Student: The target is a bacterial DUF4258 domain-containing protein: MQERNIRRDDVKNCIMHGEIIENYPDDFPHPSCLIYGYTINDRSVIHVVVSCNGENVGIITAYFPDSDEFENDLKTRKR

The starting nanobody, numbered sequentially along its chain, is: QVQLVESGGGLVQAGGSLRLSCAASGSLRIILSMGWYRQAPGKQRELVAAIVGSGDTYYADSVKGRFTISRDNAKNTVYLQMNSLKPGDTAVYYCNLGQLTRYGREHYWGQGTQVTVSS

A model of the two together, with the target as the first chain:
């Protein structure tokens, strides 16, 4: 599912060092959450959606947040 | 703003095969999951199969080894190949899509397609 310019190491870095900013408890097949973090070189903010199923973490998708959709913090959705 | 159109349902003999399709259109952003649920008369709707953005797949135990979910990203279409069908597979099959928009997490359902497996 890799987007252009998003590498496996970037996703790992975000998951390991990032911050959960939204929860999706009704997602299927498992509940999931949105993690805010950085690419491994710390130059770009990245969002990663993971399934949060106790001990198991599965990668759902990753993307660079769009400044048209998020406030300057890249954590808060614009209305 | 998202429409899901299912096709491929019908009547088939036990042991036979069907292939369901679900095409998604409209305001698609970041697809989290697409999948198939089914509901038989008098029963609760149950998840049959799902594919997530990364390509990982999930199957209900009752269909594992017989059903295969796949996705064509260019067409935003998900398929359910159903082999070795049994009368117990008779149900309305519903496509479901979860996505992330600027407003957060949203889910969409298709209208359903009937699958009837005769003995």
């Amino acid at each position: 599912m890799q987007e252009r310019n998003i590498r496996r190491d970037d996703v790992k870095n975000c998951i390991m060092h990032g911050e959960i900013i939204e929860n999706y408890p009704d997602d299927f097949p498992h509940p999931s959450c949105l993690i805010y973090g950085y690419t491994i070189n710390d130059r770009s903010v990245i969002h990663v959606v993971v399934s949060c199923n106790g001990e198991n973490v599965g990668i759902i998708t990753a993307y660079f947040p769009d400044s048209d959709e998020f406030e300057n913090d890249l954590k808060t959705r614009k209305r | 703003q998202v429409q899901l159109v299912e096709s491929g349902g019908g009547l088939v003999q036990a042991g036979g095969s069907l292939r369901l399709s679900c095409a998604a259109s409209g305001s698609l952003r970041i697809i989290l999951s697409m999948g198939w649920y089914r509901q038989a008369p008098g029963k609760q709707r149950e998840l049959v199969a799902a594919i997530v953005g990364s390509g990982d797949t999930y199957y209900a135990d009752s269909v594992k080894g017989r059903f295969t979910i796949s996705r064509d990203n260019a067409k935003n279409t998900v398929y359910l190949q159903m082999n070795s069908l049994k009368p117990g597979d008779t149900a309305v099959y519903y496509c479901n899509l979860g996505q992330l928009t600027r407003y957060g997490r949203e889910h969409y359902w298709g209208q359903g397609t009937q699958v009837t497996v005769s003995s």

Tutor: All structures and outcomes here are computed predictions rather than experimental measurements.

Student: What does N96M+L100V do to the nanobody?

Tutor: Predicted affinity is lower, so the starting design remains the incumbent, our best so far. Binder Met96 lies against target Phe28, as asparagine does. Val100 keeps leucine's contact with target Tyr24 but loses Tyr63, while binder Leu32 gains Tyr24. Valine may be too short to span both rings, though the two mutations cannot be judged separately.

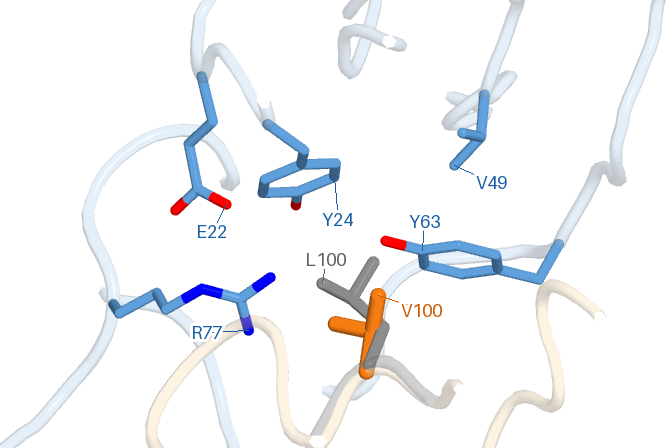
L100V is shown with the old side chain in gray, the new one in orange and target residues, including Tyr24 and Tyr63, in blue. These views use one predicted model apiece and draw its polar contacts as dashes; the discussion ignores those that don't recur across predictions.

Student: How does R105S fare?

Tutor: It is expected to be a stronger binder and becomes the incumbent. Arginine's salt bridge to target Asp27 gives way to a serine hydrogen bond, and the Tyr24 contact stays. Binder His107 also shifts from target Phe28 to Asp26. A compact polar side chain may engage the aspartate without the cost of immobilizing a long, flexible one.

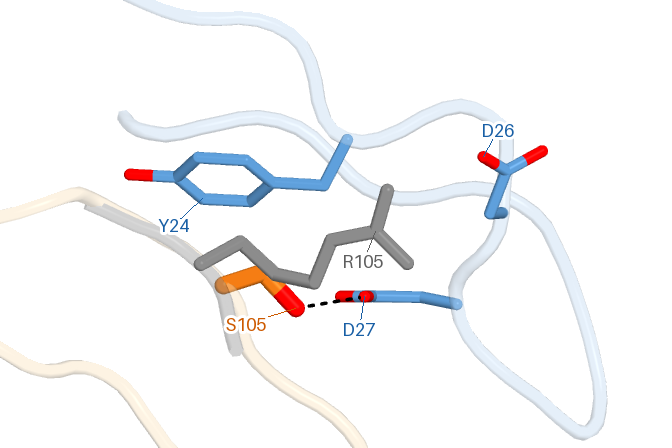
R105S is shown with target Tyr24, Asp26 and Asp27.

Student: And if S33A is added?

Tutor: This variant is predicted to bind more tightly, so the mutation is kept. Binder Ser33, in CDR1, touches target Phe28 and hydrogen-bonds to its backbone, whereas alanine keeps only the packing. Perhaps that bond does not repay the cost of stripping water from a hydroxyl beside a nonpolar ring.

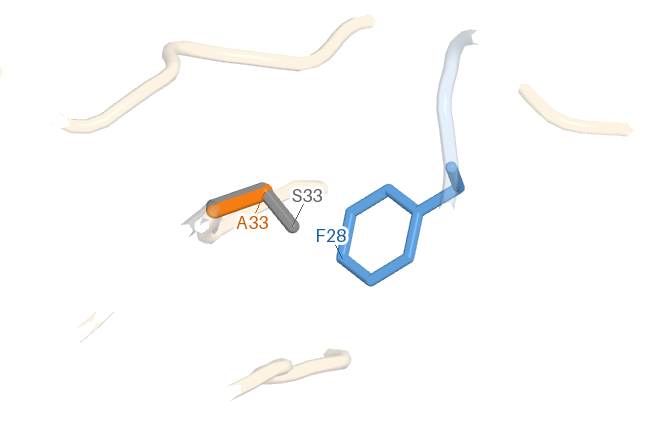
S33A is shown beside target Phe28.

Student: What about Y58F?

Tutor: Predicted affinity is about the same, and the incumbent stays. Without its hydroxyl, this CDR2 ring still rests on target Pro29 but loses His30, and binder Leu47 parts from target Phe28. Neither the hydroxyl nor those lost contacts appear to matter much.

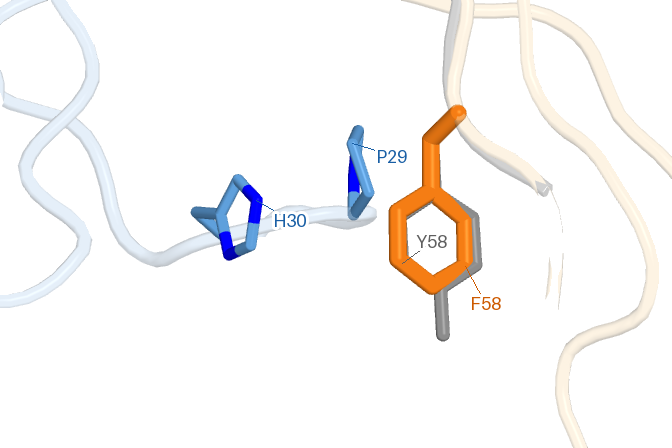
Y58F is shown with target Pro29 and His30.

Student: What happens with S54G?

Tutor: It is predicted to bind about equally well, so Ser54 stays. Glycine gives up the side-chain hydrogen bond to the backbone of target Ile59, and binder Val52 loses touch with target Ile60. The backbone-to-backbone bond from position 54 to Ile60 survives, which suggests that the main chain does the important work along this target strand.

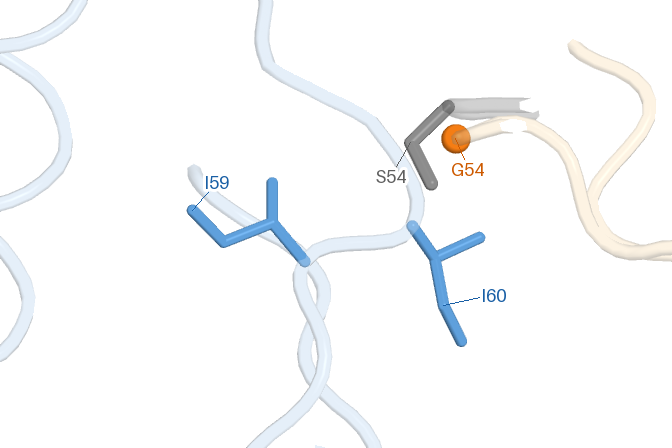
S54G is shown with target Ile59 and Ile60.

Student: How does G53A+N96E compare?

Tutor: Predicted affinity is higher, and both mutations join the incumbent. Where binder Gly53 makes a backbone hydrogen bond with target Ile60, alanine nestles against that residue. Binder Glu96 keeps asparagine's contact with target Phe28, while binder Leu47 loses its own. A methyl group beside a hydrophobic isoleucine is a plausible gain, but either mutation could be responsible.

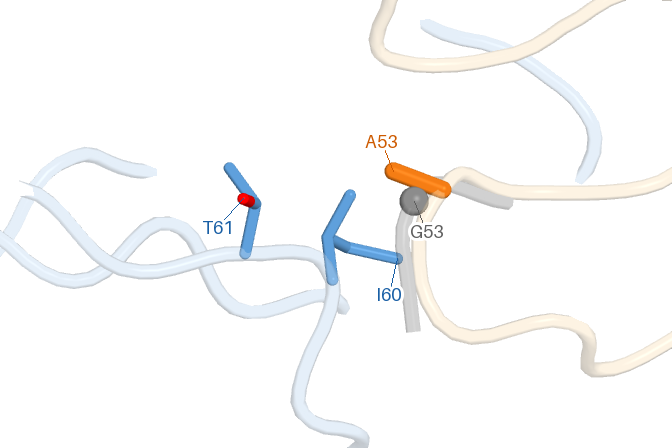
G53A is shown with target Ile60 and Thr61.

Student: What is the effect of Y103H?

Tutor: Predicted affinity hardly moves, and the mutation is not kept. Tyrosine and histidine at this CDR3 position both only graze target Arg77, so there seems to be little interaction to gain or lose.

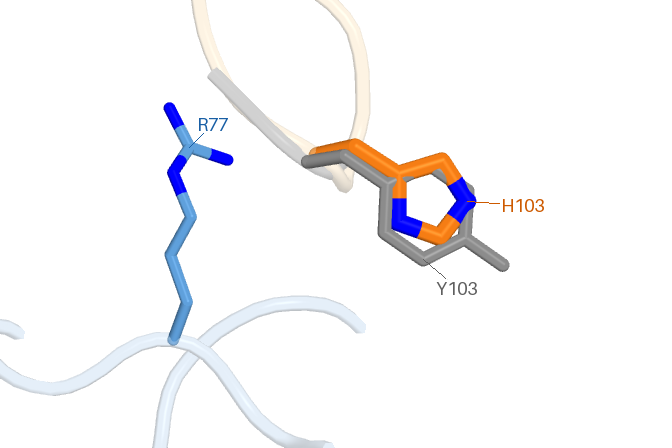
Y103H is shown near target Arg77.

Student: What does Y58F do in the present incumbent?

Tutor: Again it is expected to be a comparable binder, and tyrosine stays. Either ring sits against target Pro29. Aromatic faces often pair well with proline, an interaction that needs no hydroxyl.

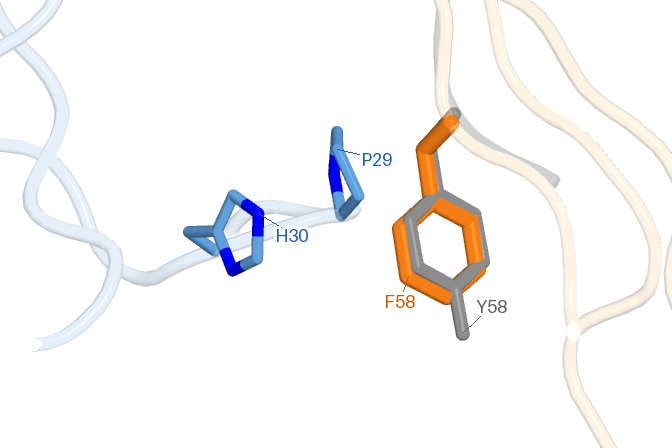
Y58F is shown beside target Pro29 and His30.

Student: And A33P+S54A?

Tutor: That variant is predicted to bind far more weakly and is dropped. Binder residue 33 trades target Phe28 for Ile60. Ala54 merely brushes target Ile59, losing serine's hydrogen bonds to Ile59 and Ile60 and its packing against Ile60. Binder Val52, Ala53 and Arg102 also lose contacts with target Pro29, Ile60 and Glu69, respectively. Since S54G tolerates losing the hydroxyl, proline's rigid backbone may be displacing the loops, although alanine could contribute too.

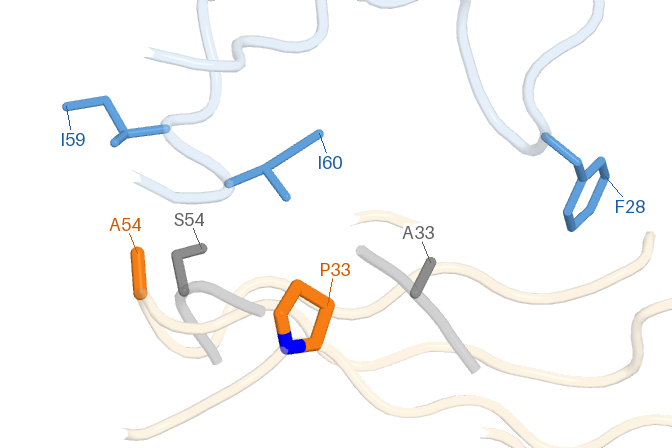
A33P+S54A is shown with target Phe28, Ile59 and Ile60.

Student: What comes of A53S+H107Y?

Tutor: Predicted affinity is much lower, so the incumbent stands. Binder Ser53 only skims target Ile60 and Thr61, where alanine fits against Ile60. Binder Tyr107 keeps histidine's contacts with target Asp26 and Asp27 and adds a hydrogen bond to the Asp27 backbone, but loses Phe28. Binder Arg102 also loses its contact with target Glu69 and its backbone bond to Arg77. The lost hydrophobic packing may outweigh the new bond, with each mutation's share unknown.

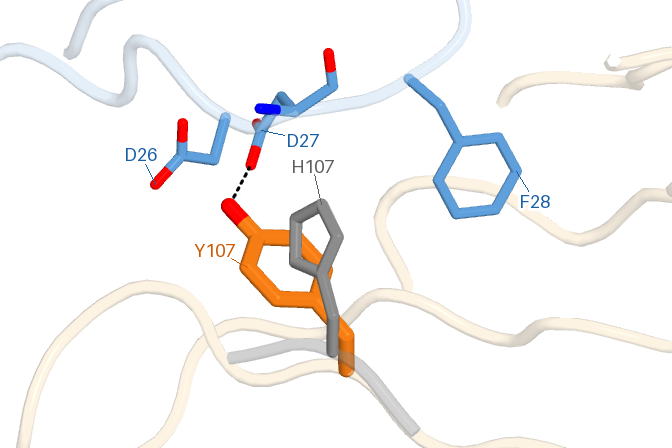
H107Y is shown with target Asp26, Asp27 and Phe28.

Student: How about L97S+L100R?

Tutor: It is expected to be a far weaker binder and is set aside. Binder residue 97 has only marginal contact with target Phe28 either way. Arg100 touches and hydrogen-bonds to target Tyr24, but loses Tyr63 and brings a positive charge close to target Arg77. Binder Leu32, Val52 and Ala53 lose hydrophobic contacts too, though His107 gains a bond to the backbone of target Asp26. Repulsion and poorer packing are plausible causes, and L97S might also unsettle CDR3.

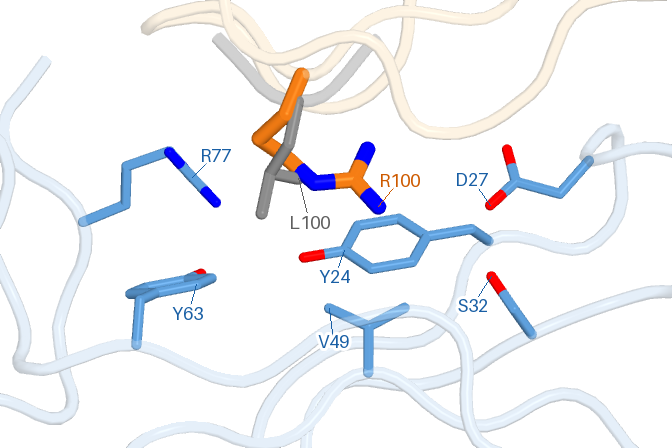
L100R is shown among target residues including Tyr24, Tyr63 and Arg77.

Student: What does Y58W+Y103P give?

Tutor: Much lower predicted affinity, so neither mutation is kept. Binder Trp58 still meets target Pro29, while Pro103 has no lasting contact in place of tyrosine's faint one with target Arg77. Binder Ala53 and His107 lose target Ile60 and Asp26, respectively, and binder Arg102 loses its backbone bond to Arg77. Proline may reshape CDR3, or the bulkier tryptophan may shift the fit.

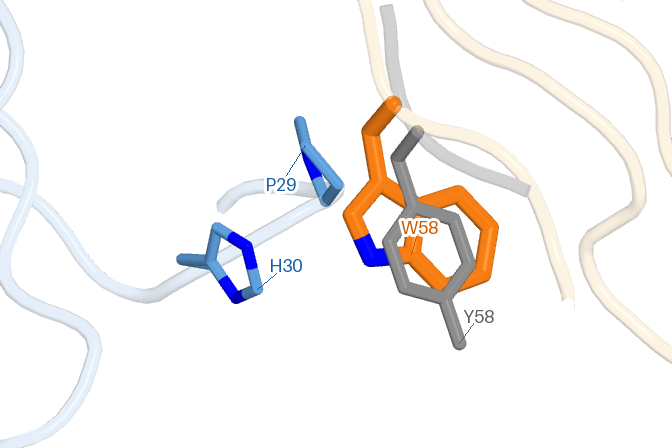
Y58W is shown with target Pro29 and His30.

Student: And V52T?

Tutor: It is predicted to bind about as tightly as the incumbent, which keeps valine. Threonine has a similar branched shape and reaches the same target residues, Pro29 and Ile60. Shape seems to count for more than polarity at this CDR2 position.

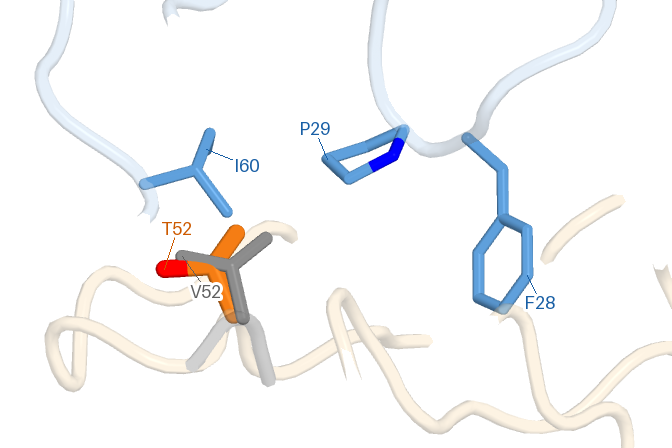
V52T is shown with target Phe28, Pro29 and Ile60.

Student: How does S105N turn out?

Tutor: Predicted affinity is essentially unchanged, and serine stays. Asparagine likewise touches target Tyr24 and hydrogen-bonds to Asp27. Elsewhere, binder Leu47 gains target Phe28 and binder His107 loses target Asp26. This fits the idea that a short, neutral, polar side chain suits position 105.

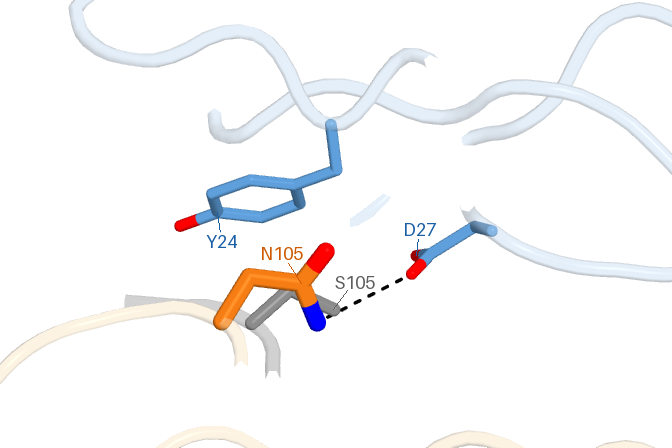
S105N is shown with target Tyr24 and Asp27.

Student: What happens with Y58L?

Tutor: This variant is predicted to bind much more weakly and is discarded. Leucine still touches target Pro29 and adds His30, but binder Leu47 loses Pro29. Packing against target Glu69 passes from binder Arg102 to binder Arg29, and His107 gains a bond to the backbone of target Asp26. These exchanges do not readily explain so large a drop. Given that phenylalanine is tolerated, the likely missing feature is a flat aromatic face against the proline.

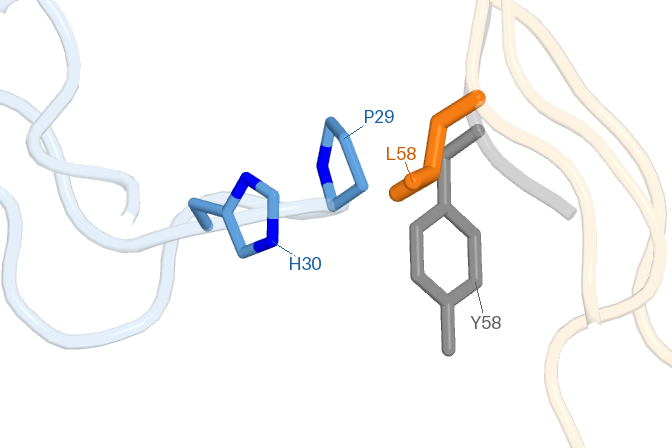
Y58L is shown with target Pro29 and His30.

Student: What about G104K+H107K?

Tutor: It is expected to be a weaker binder, so the incumbent holds. Binder Gly104 lightly brushes target Glu22, Tyr24 and Arg77, whereas lysine there finds no stable partner. Binder Lys107 still touches target Asp26 and Phe28 and bonds to the Asp26 backbone, but loses histidine's packing and hydrogen bond with Asp27. New contacts from binder Tyr58 to target His30 and from binder Arg102 to the backbone of target Asp68 apparently do not compensate. Either mutation may be at fault, and neither lysine forms a salt bridge despite the acidic residues nearby.

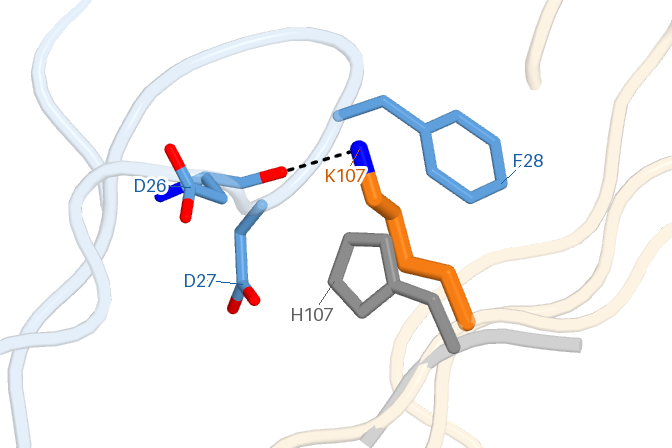
H107K is shown with target Asp26, Asp27 and Phe28.

Student: And G104W?

Tutor: Predicted affinity is far lower, and glycine stays. Tryptophan lies against target Glu22 and Tyr24, which glycine scarcely reaches. Binder Arg102 gains a bond to the backbone of target Asp68, while binder His107 loses target Asp26. The contacts alone do not account for the result. CDR3 may need glycine's small size or backbone freedom here, which would also fit the variant containing G104K.

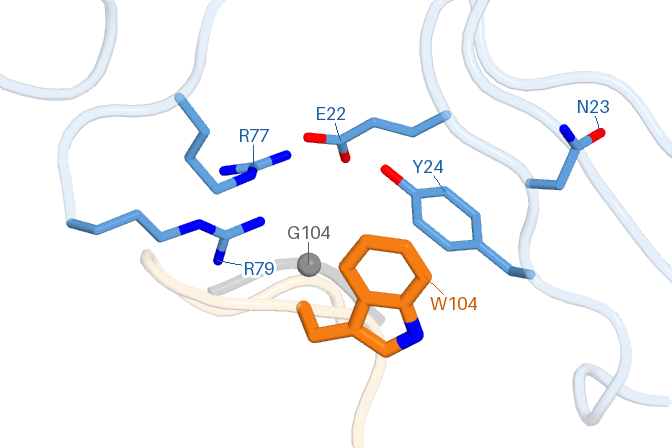
G104W is shown among target residues including Glu22, Tyr24 and Arg77.

Student: Which design is best overall?

Tutor: The incumbent carrying S33A+G53A+N96E+R105S. It is predicted to bind far more tightly than the starting nanobody, and its interface is modelled with confidence. Its sequence is: QVQLVESGGGLVQAGGSLRLSCAASGSLRIILAMGWYRQAPGKQRELVAAIVASGDTYYADSVKGRFTISRDNAKNTVYLQMNSLKPGDTAVYYCELGQLTRYGSEHYWGQGTQVTVSS

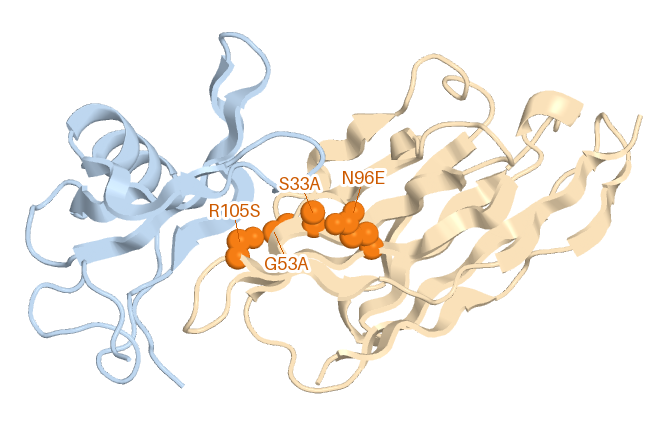
The whole final complex is shown with the target in pale blue, the binder in pale orange and the side chains that differ from the start as orange spheres.

Student: So what does this target want from a binder?

Tutor: The predictions favor close, largely nonpolar packing around target Phe28, Pro29 and Ile60. On the binder, that means alanine at 33, valine or threonine at 52, tyrosine or phenylalanine at 58, and a backbone at 54 that can hydrogen-bond with target Ile60. Binder Ala53 and Glu96 are favored as a pair.

In CDR3, they favor a short polar residue at 105 for target Asp27. They also support keeping binder Leu100 across target Tyr24 and Tyr63, and binder His107 along target Asp26 to Phe28, though that evidence comes from paired mutations. The model further includes a salt bridge from binder Arg29 to target Glu69, hydrophobic contacts from binder Ile30 and Leu32, and backbone bonds from binder Thr101 and Arg102 to target Arg77, but no variant mutates those positions.

The predictions argue against leucine at binder position 58 and bulk in place of Gly104. Less directly, they warn against proline at 33 or 103 and a positive charge at 100, close to target Arg77. An extra hydrogen bond or a larger side chain does not by itself raise predicted affinity, and preserving the fit of the loops appears to matter more.